# Substitutions in a minibinder against a Brassica NTF2 domain

The target is an NTF2 domain-containing protein from Brassica, possibly just one domain of it. Its site consists mostly of strands and loops, combining hydrophobic patches, accessible backbone and several charges.

Target sequence: MSAEKTNEEIVTRGFVKQYYHTLNESPQFLHMFYKDSCLFNRLGPLTHVKKTVWTRKDVKDEFLAVKFEDFTAEVEYSLGVPYPMEHGRIIVFVSGHLTRKKDNVRNKFTQTADTDPDVFFN

Starting 75-residue minibinder: SLMKTLNDIYLVLADQVNLSEKEKLKVYNEGLELVEKSDKSLSDREKAKIFMSYLIKKFPELDPTVRGFNGIRFQ

Structure prediction before any mutation:
């Protein structure tokens, strides 16, 4: 098992590649990874407030406000596990750093992502 | 290290659920116990999957019937 590619490893690699390529190269489209009805949570040190949004439109506005175009993301670790009793659905954990292009200041980030087949593979 | 990875997984998942800190810490400790009891031949990656799978099962707001894509934690 550990030496072979598994479904969760394949999905994890595909998601991480596509999501972070979009974040780094075309962040104005990153919201397209989300369903029209979705749950997105952000907790930032600068705001000290959890930000929760529920639609793709609001996710887009949130991503523009974060200004991902000012940063480069470097993924340093990822891990995927299947949802219990849910065929084909993988939740992905990612950690790494966001580096501000202007001054190369690095900020650690972590993320989880629910790789809904209707969003990721359609 | 394994413990650093487990803590990172816990923190980003725990941010997404509306449980008391006491209940969150209970789930954290249960997950650590599960890892400790796991097959000693498992890699750190396999142990991290055990831990993450447990937390997803135990945190009610991570149930797939109510979830889409979620949470980023900046540190």
């Amino acid at each position: 098992m550990s030496a072979e590619k598994t479904n969760e490893e394949i999905v994890t690699r595909g998601f991480v590649k596509q999501y972070y390529h979009t974040l780094n190269e075309s962040p104005q489209f990153l919201h397209m990874f989300y369903k029209d009805s979705c749950l997105f949570n952000r907790l930032g040190p600068l705001t000290h407030v959890k930000k929760t949004v529920w639609t793709r439109k609001d996710v887009k506005d949130e991503f523009l406000a974060v200004k991902f175009e000012d940063f480069t993301a470097e993924v340093e670790y990822s891990l995927g596990v299947p949802y219990p009793m849910e065929h084909g659905r993988i939740i992905v954990f990612v950690s790494g750093h966001l580096t501000r292009k202007k001054d190369n200041v690095r900020n650690k980030f972590t993320q989880t992502a629910d790789t809904d087949p209707d969003v990721f593979f359609n | 290290s394994l413990m650093k990875t487990l803590n990172d997984i816990y923190l980003v998942l725990a941010d997404q659920v509306n449980l008391s800190e006491k209940e969150k810490l209970k789930v954290y400790n249960e997950g650590l116990e599960l890892v400790e009891k796991s097959d000693k031949s498992l890699s750190d990656r396999e142990k991290a999957k055990i831990f993450m799978s447990y937390l997803i099962k135990k945190f009610p707001e991570l149930d797939p019937t109510v979830r889409g894509f979620n949470g980023i934690r900046f540190q």

Binder helices 1 and 3 cover target L79, V81, I91 and F93, while binder residues 71–74 form a strand that hydrogen-bonds to the target's backbone. All structures and binding outcomes here are computed, not measured. Each design modifies the best one so far, called the baseline, and substitutions always refer to the binder.

## L13->E, F74->M and Q75->N

The predicted change in binding for L13->E, F74->M and Q75->N is a large decrease. Binder L13 originally touches target T112, F74 nestles against target L98 and F109, and Q75 bonds to target K108's backbone. The variant cannot be placed reliably, and no single substitution can be blamed.

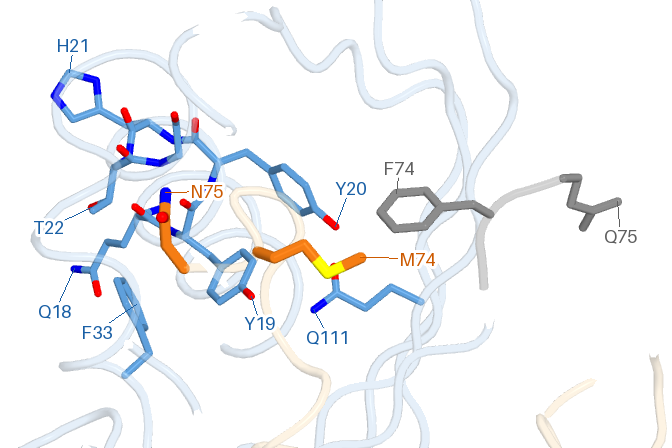
F74->M and Q75->N are overlaid on the baseline pose near target Y19, F33 and Q111, with old side chains gray, new ones orange and target residues blue. Here and below, any dashes link polar atoms that lie close in one sampled model; the text counts only contacts that most of the models share.

## V12->I

With V12->I, predicted binding worsens sharply. Binder V12 sits against target F93, Q111 and T112, whereas the variant has no dependable pose. Isoleucine adds just one carbon, suggesting that space here is tight.

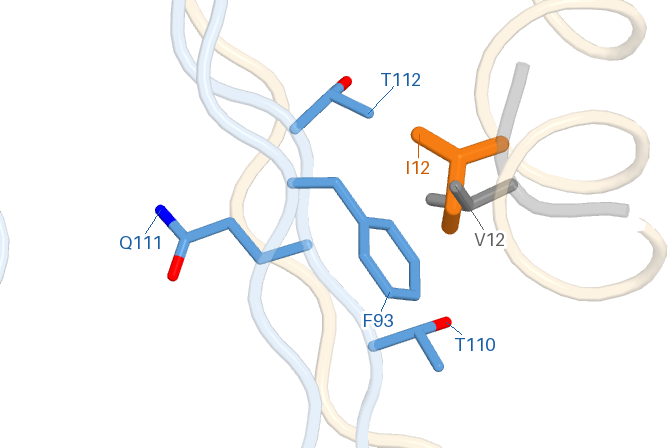
V12->I is overlaid on the baseline pose beside target F93, Q111 and T112.

## G68->E

For G68->E, the prediction is far worse. Binder G68 only grazes target L39, R89 and D114, and the variant's placement is uncertain. The loop may need glycine's flexibility, or glutamate may repel target D114.

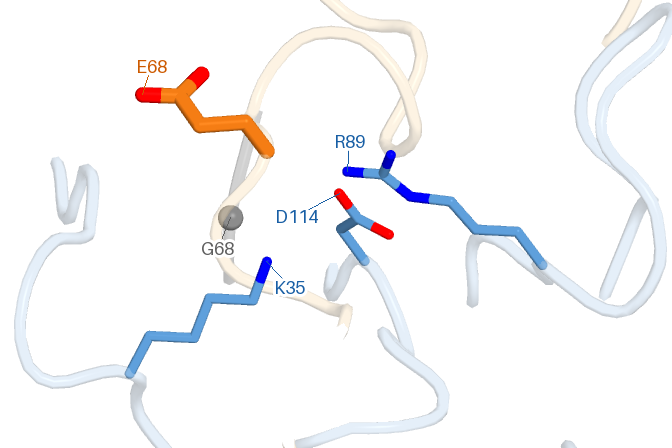
G68->E is overlaid on the baseline pose near target K35, R89 and D114.

## T5->F, L13->H and N70->L

Computed binding shows a large drop for T5->F, L13->H and N70->L. Binder T5 and L13 originally meet target Y77 and T112 respectively, while N70 skims target N41 and its surroundings. No convincing complex emerges, leaving the cause unresolved.

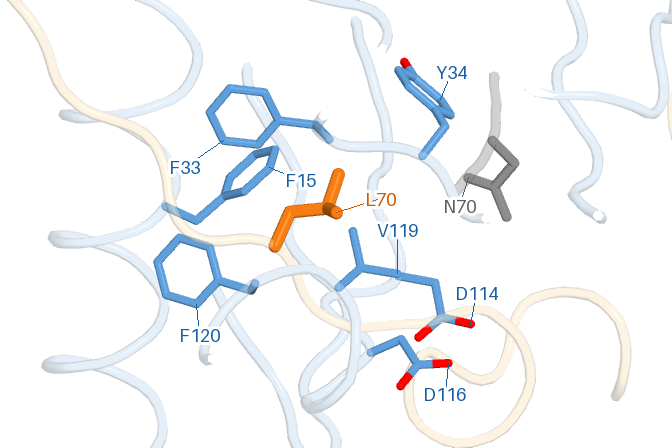
N70->L is overlaid on the baseline pose near target F15, Y34 and D114.

## A48->W and R67->F

When A48->W joins R67->F, modelled binding worsens greatly. Binder A48 lightly touches target Y77 and L79, and R67 brushes target R89 and D114. The aromatic replacements may fit poorly, though there is no trustworthy pose to check.

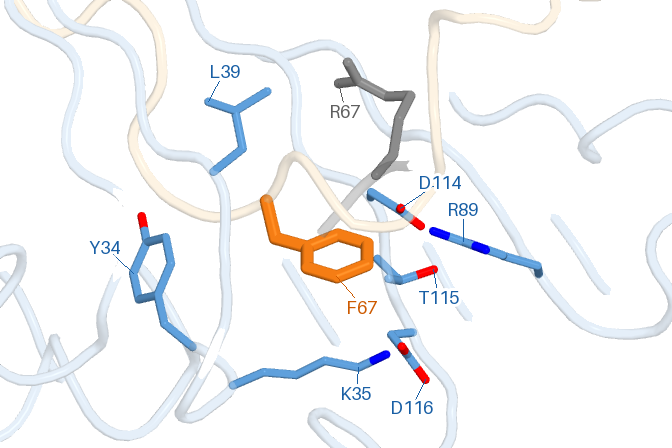
R67->F is overlaid on the baseline pose near target L39, R89 and D114.

## V12->W

The computed verdict on V12->W is far worse. Valine's contacts with target F93, Q111 and T112 give way to an uncertain pose. Like isoleucine, the much larger tryptophan plausibly overfills this position. The starting design remains the baseline.

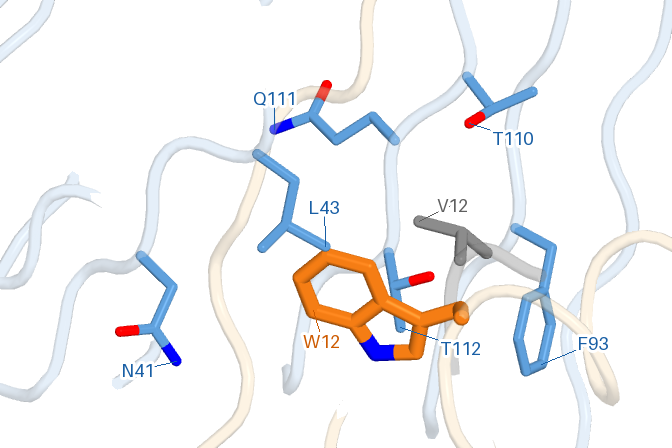
V12->W appears with target F93, T110, Q111 and T112.

## Q16->H and G71->I

The predicted effect of Q16->H with G71->I is an increase in binding. Binder position 16 loses its hydrogen bond to target T112 and only brushes target N41, while position 71 keeps its backbone bond to target T112. Elsewhere, binder F69 gains packing against target I91, and binder R67 gains a salt bridge to target E86 but approaches the like-charged target R89. Neither substitution can be credited alone, and both enter the baseline.

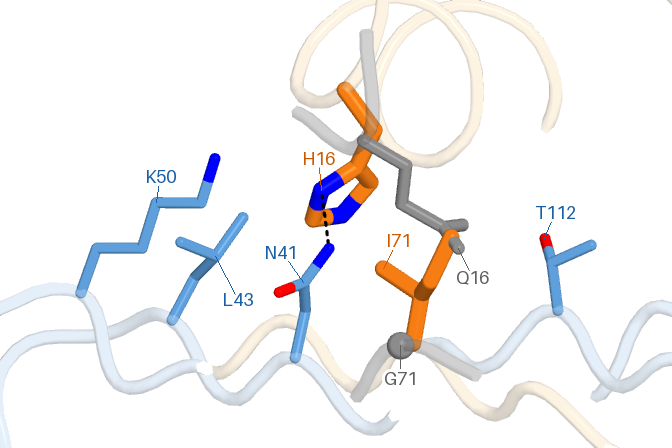
G71->I and Q16->H appear with target N41, L43, K50 and T112.

## V12->F, K49->S and I72->W

With V12->F, K49->S and I72->W, predicted binding deteriorates badly. In the baseline, binder V12 touches target F93, K49 pairs with target E8 and E9, and I72 lies against target F40 and Q111. The variant lacks a reliable pose. Crowding at binder position 12 would fit earlier results, but the other changes may contribute.

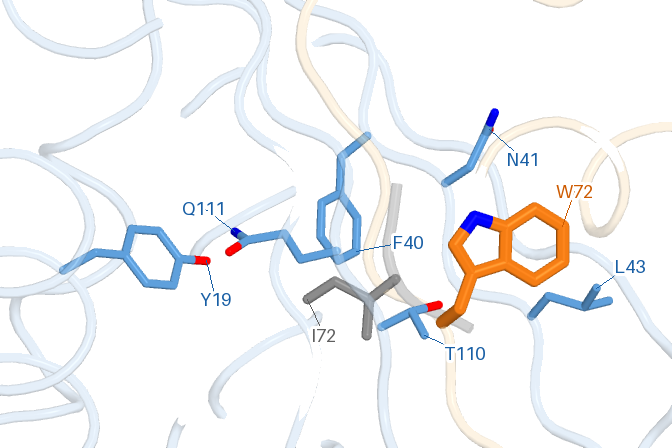
I72->W appears with target Y19, F40 and Q111.

## E21->D

For E21->D, the prediction is better, and the substitution is carried forward. Neither acidic side chain in binder helix 2 contacts the target steadily, so contacts do not explain the gain.

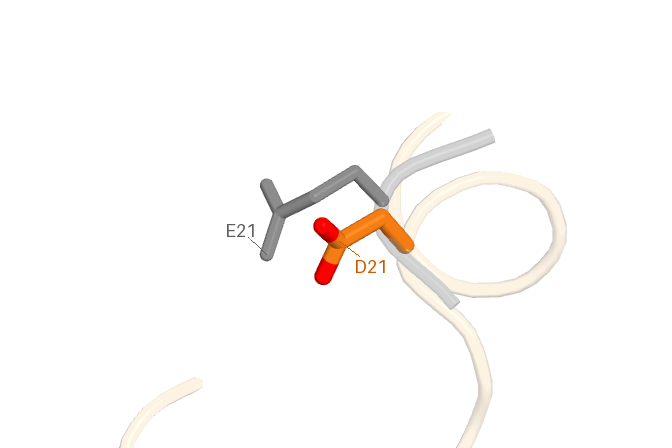
E21->D is shown with no target residue near enough to draw.

## R45->W

Modelled binding shows a large decrease for R45->W. Tryptophan in binder helix 3 retains the hydrogen bond to target S78's backbone and rests against target E9, Y77 and L79. However, it cannot keep arginine's salt bridge to target E9, suggesting that extra packing is a poor trade for charge pairing here.

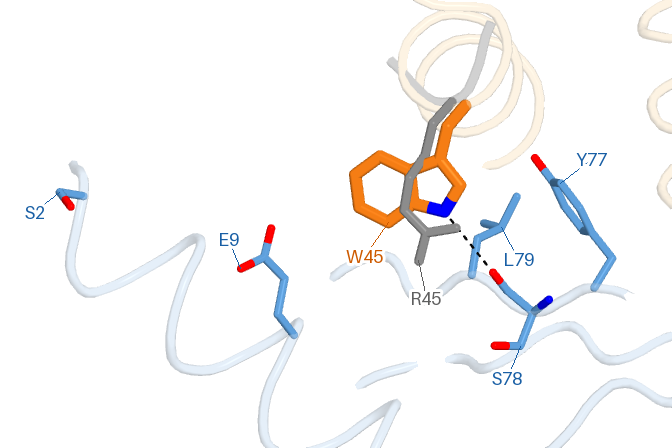
R45->W appears with target E9, Y77, S78 and L79.

## I71->G

With the reversion I71->G, predicted binding improves, and glycine rejoins the baseline. Packing against target N41 disappears, but the backbone bond to target T112 stays. Binder F69 exchanges packing against target L39 and T112 for contact with target Y83 and backbone hydrogen bonds to target T112 and D114. Glycine may let the adjoining loop settle, and isoleucine may not have driven the earlier paired gain.

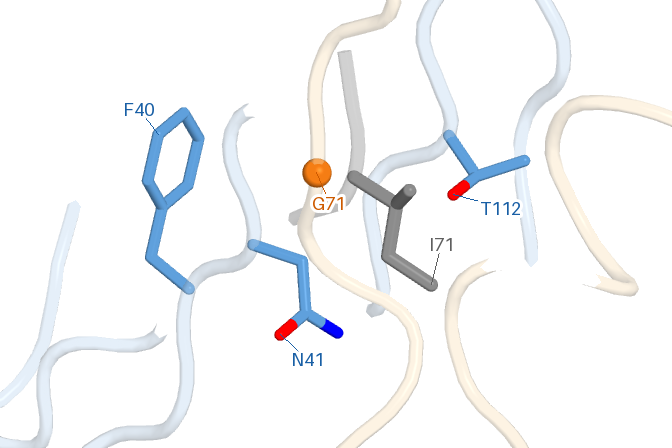
I71->G appears with target F40, N41 and T112.

## H16->Q and T65->S

The computed verdict on H16->Q with T65->S is little difference, so the baseline stands. At this stage, either histidine or glutamine hydrogen-bonds to target N41 and T112, which may make them interchangeable. Binder loop position 65 has no steady target contact in either form.

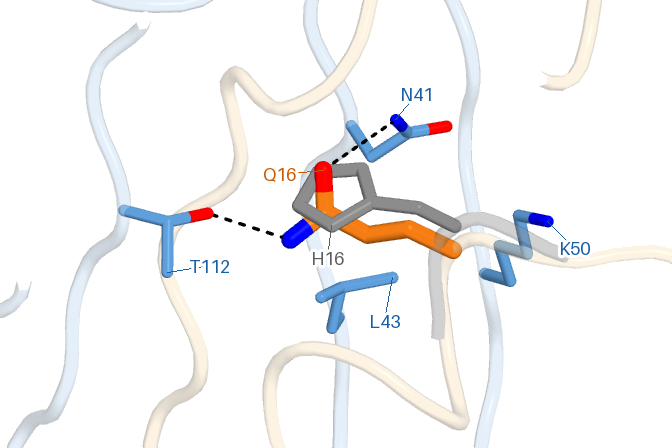
H16->Q appears with target N41, L43 and T112.

## S53->N and D63->E

The predicted change for S53->N with D63->E is a steep fall in binding. Binder S53 and D63 only graze target V81 and W54 respectively, yet the variant cannot be placed with confidence. Such slight contacts leave the loss unexplained.

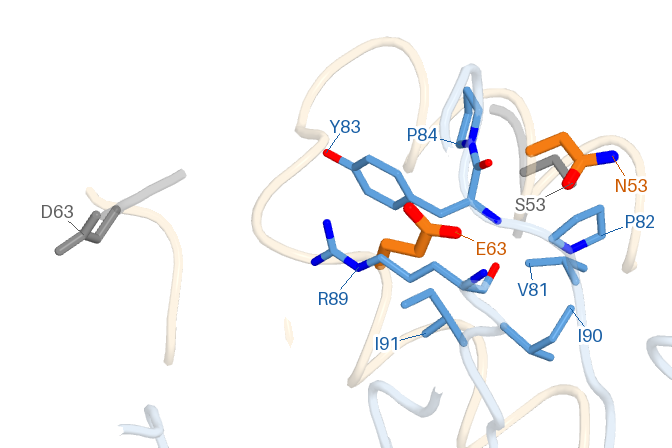
D63->E and S53->N are overlaid on the baseline pose near target V81, Y83 and R89.

## T5->I, V12->S and P60->S

When T5->I, V12->S and P60->S come together, modelled binding improves, and all three enter the baseline. Binder I5 keeps contact with target Y77, offering the ring a more hydrophobic partner. The smaller S12 retains packing only against target F93, while S60 gains a hydrogen bond to target Y83 that proline could not donate. Binder D15 and D21 also gain hydrogen bonds to target H48. Each substitution's share is unknown.

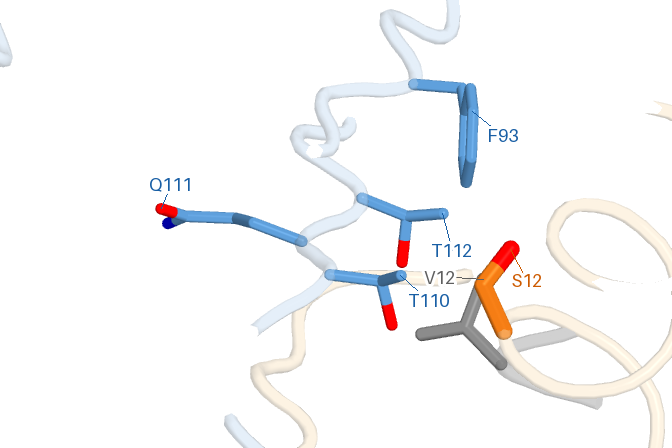
V12->S appears with target F93, T110, Q111 and T112.

## R45->K, N70->F and G71->M

For R45->K, N70->F and G71->M, the prediction is far worse. Binder K45 keeps the salt bridge to target E9 but loses the bond to target S78. Binder F70 adds packing but lacks asparagine's hydrogen bonds to the backbone of target L39 and D114. Binder M71 adds contacts with target R42, L43 and K50, while both bonds to target H48 disappear elsewhere. The lost hydrogen bonds may outweigh the added packing.

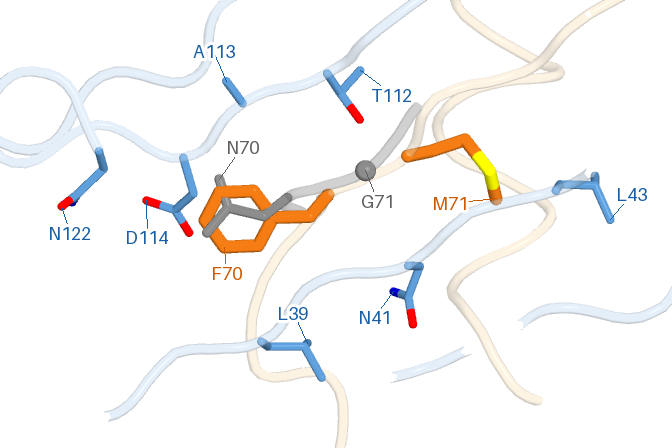
N70->F and G71->M appear with target L39, L43, T112 and D114.

## I56->K

Computed binding shows a large decrease for I56->K. Binder I56, in helix 3, fits against target Y83, P84 and I91, whereas the variant has no credible pose. Burying a charge in this largely nonpolar patch is probably costly.

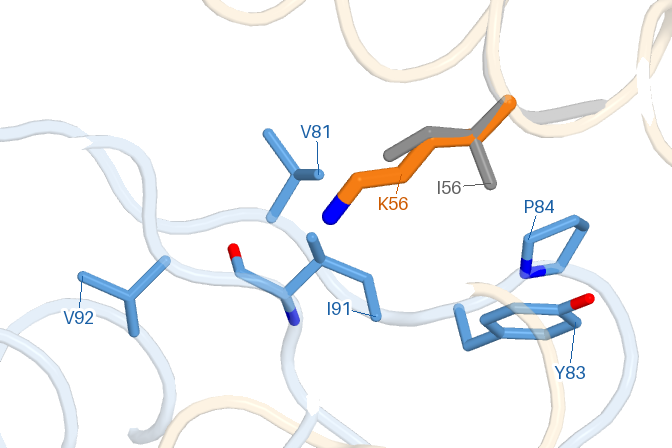
I56->K is overlaid on the baseline pose near target Y83, P84 and I91.

## K49->S

With K49->S alone, predicted binding roughly holds, and the baseline keeps lysine. Serine loses the salt bridges to target E8 and E9 and scarcely reaches target L79 and V81. Those bridges may add little because water competes for the charges. This also points toward V12->F or I72->W as the problem in the earlier combination, although the baseline has since changed.

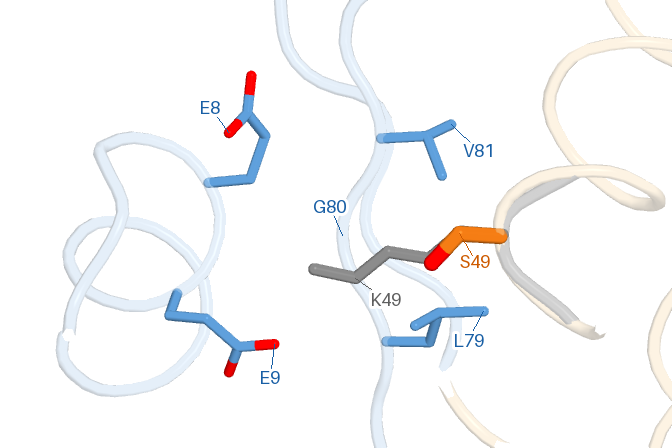
K49->S appears with target E8, E9, L79 and V81.

## The best design and what the target wants

The best design carries T5->I, V12->S, Q16->H, E21->D and P60->S. It is predicted to bind far better than the start, with a confidently modelled interface.

Its sequence: SLMKILNDIYLSLADHVNLSDKEKLKVYNEGLELVEKSDKSLSDREKAKIFMSYLIKKFSELDPTVRGFNGIRFQ

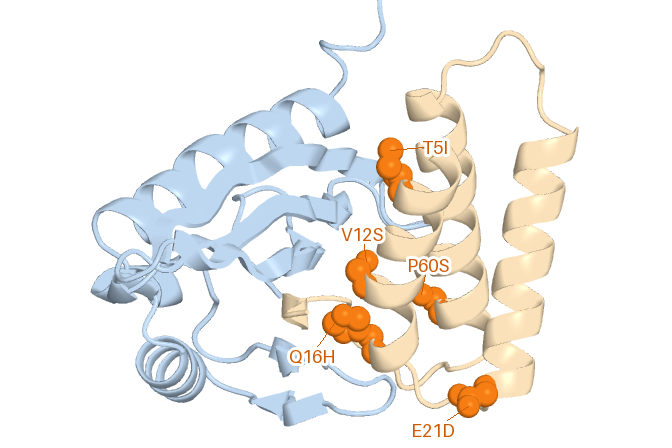
The whole final complex shows the target pale blue and the binder pale orange, with side chains that differ from the start as orange spheres.

The predictions favor a hydrophobic helical face, with binder I9, M52 and I56 covering the patch around target V81, I91 and F93. They also favor a strand paired with the target's backbone, retaining hydrophobic binder I72 and F74. Of these five positions, only 56 is tested alone.

Around that core, the favored binder has a small residue at 12, glycine at 68 and 71, and arginine at 45 to reach both target E9 and S78. Hydrogen-bonding side chains appear to suit binder positions 16, 60 and 70, though that evidence comes from combined substitutions, and aspartate is preferred to glutamate at 21. Binder K49's salt bridges seem dispensable. The predictions argue against enlarging binder position 12, putting a charge at 56 or 68, and trading well-placed polar contacts for aromatic bulk.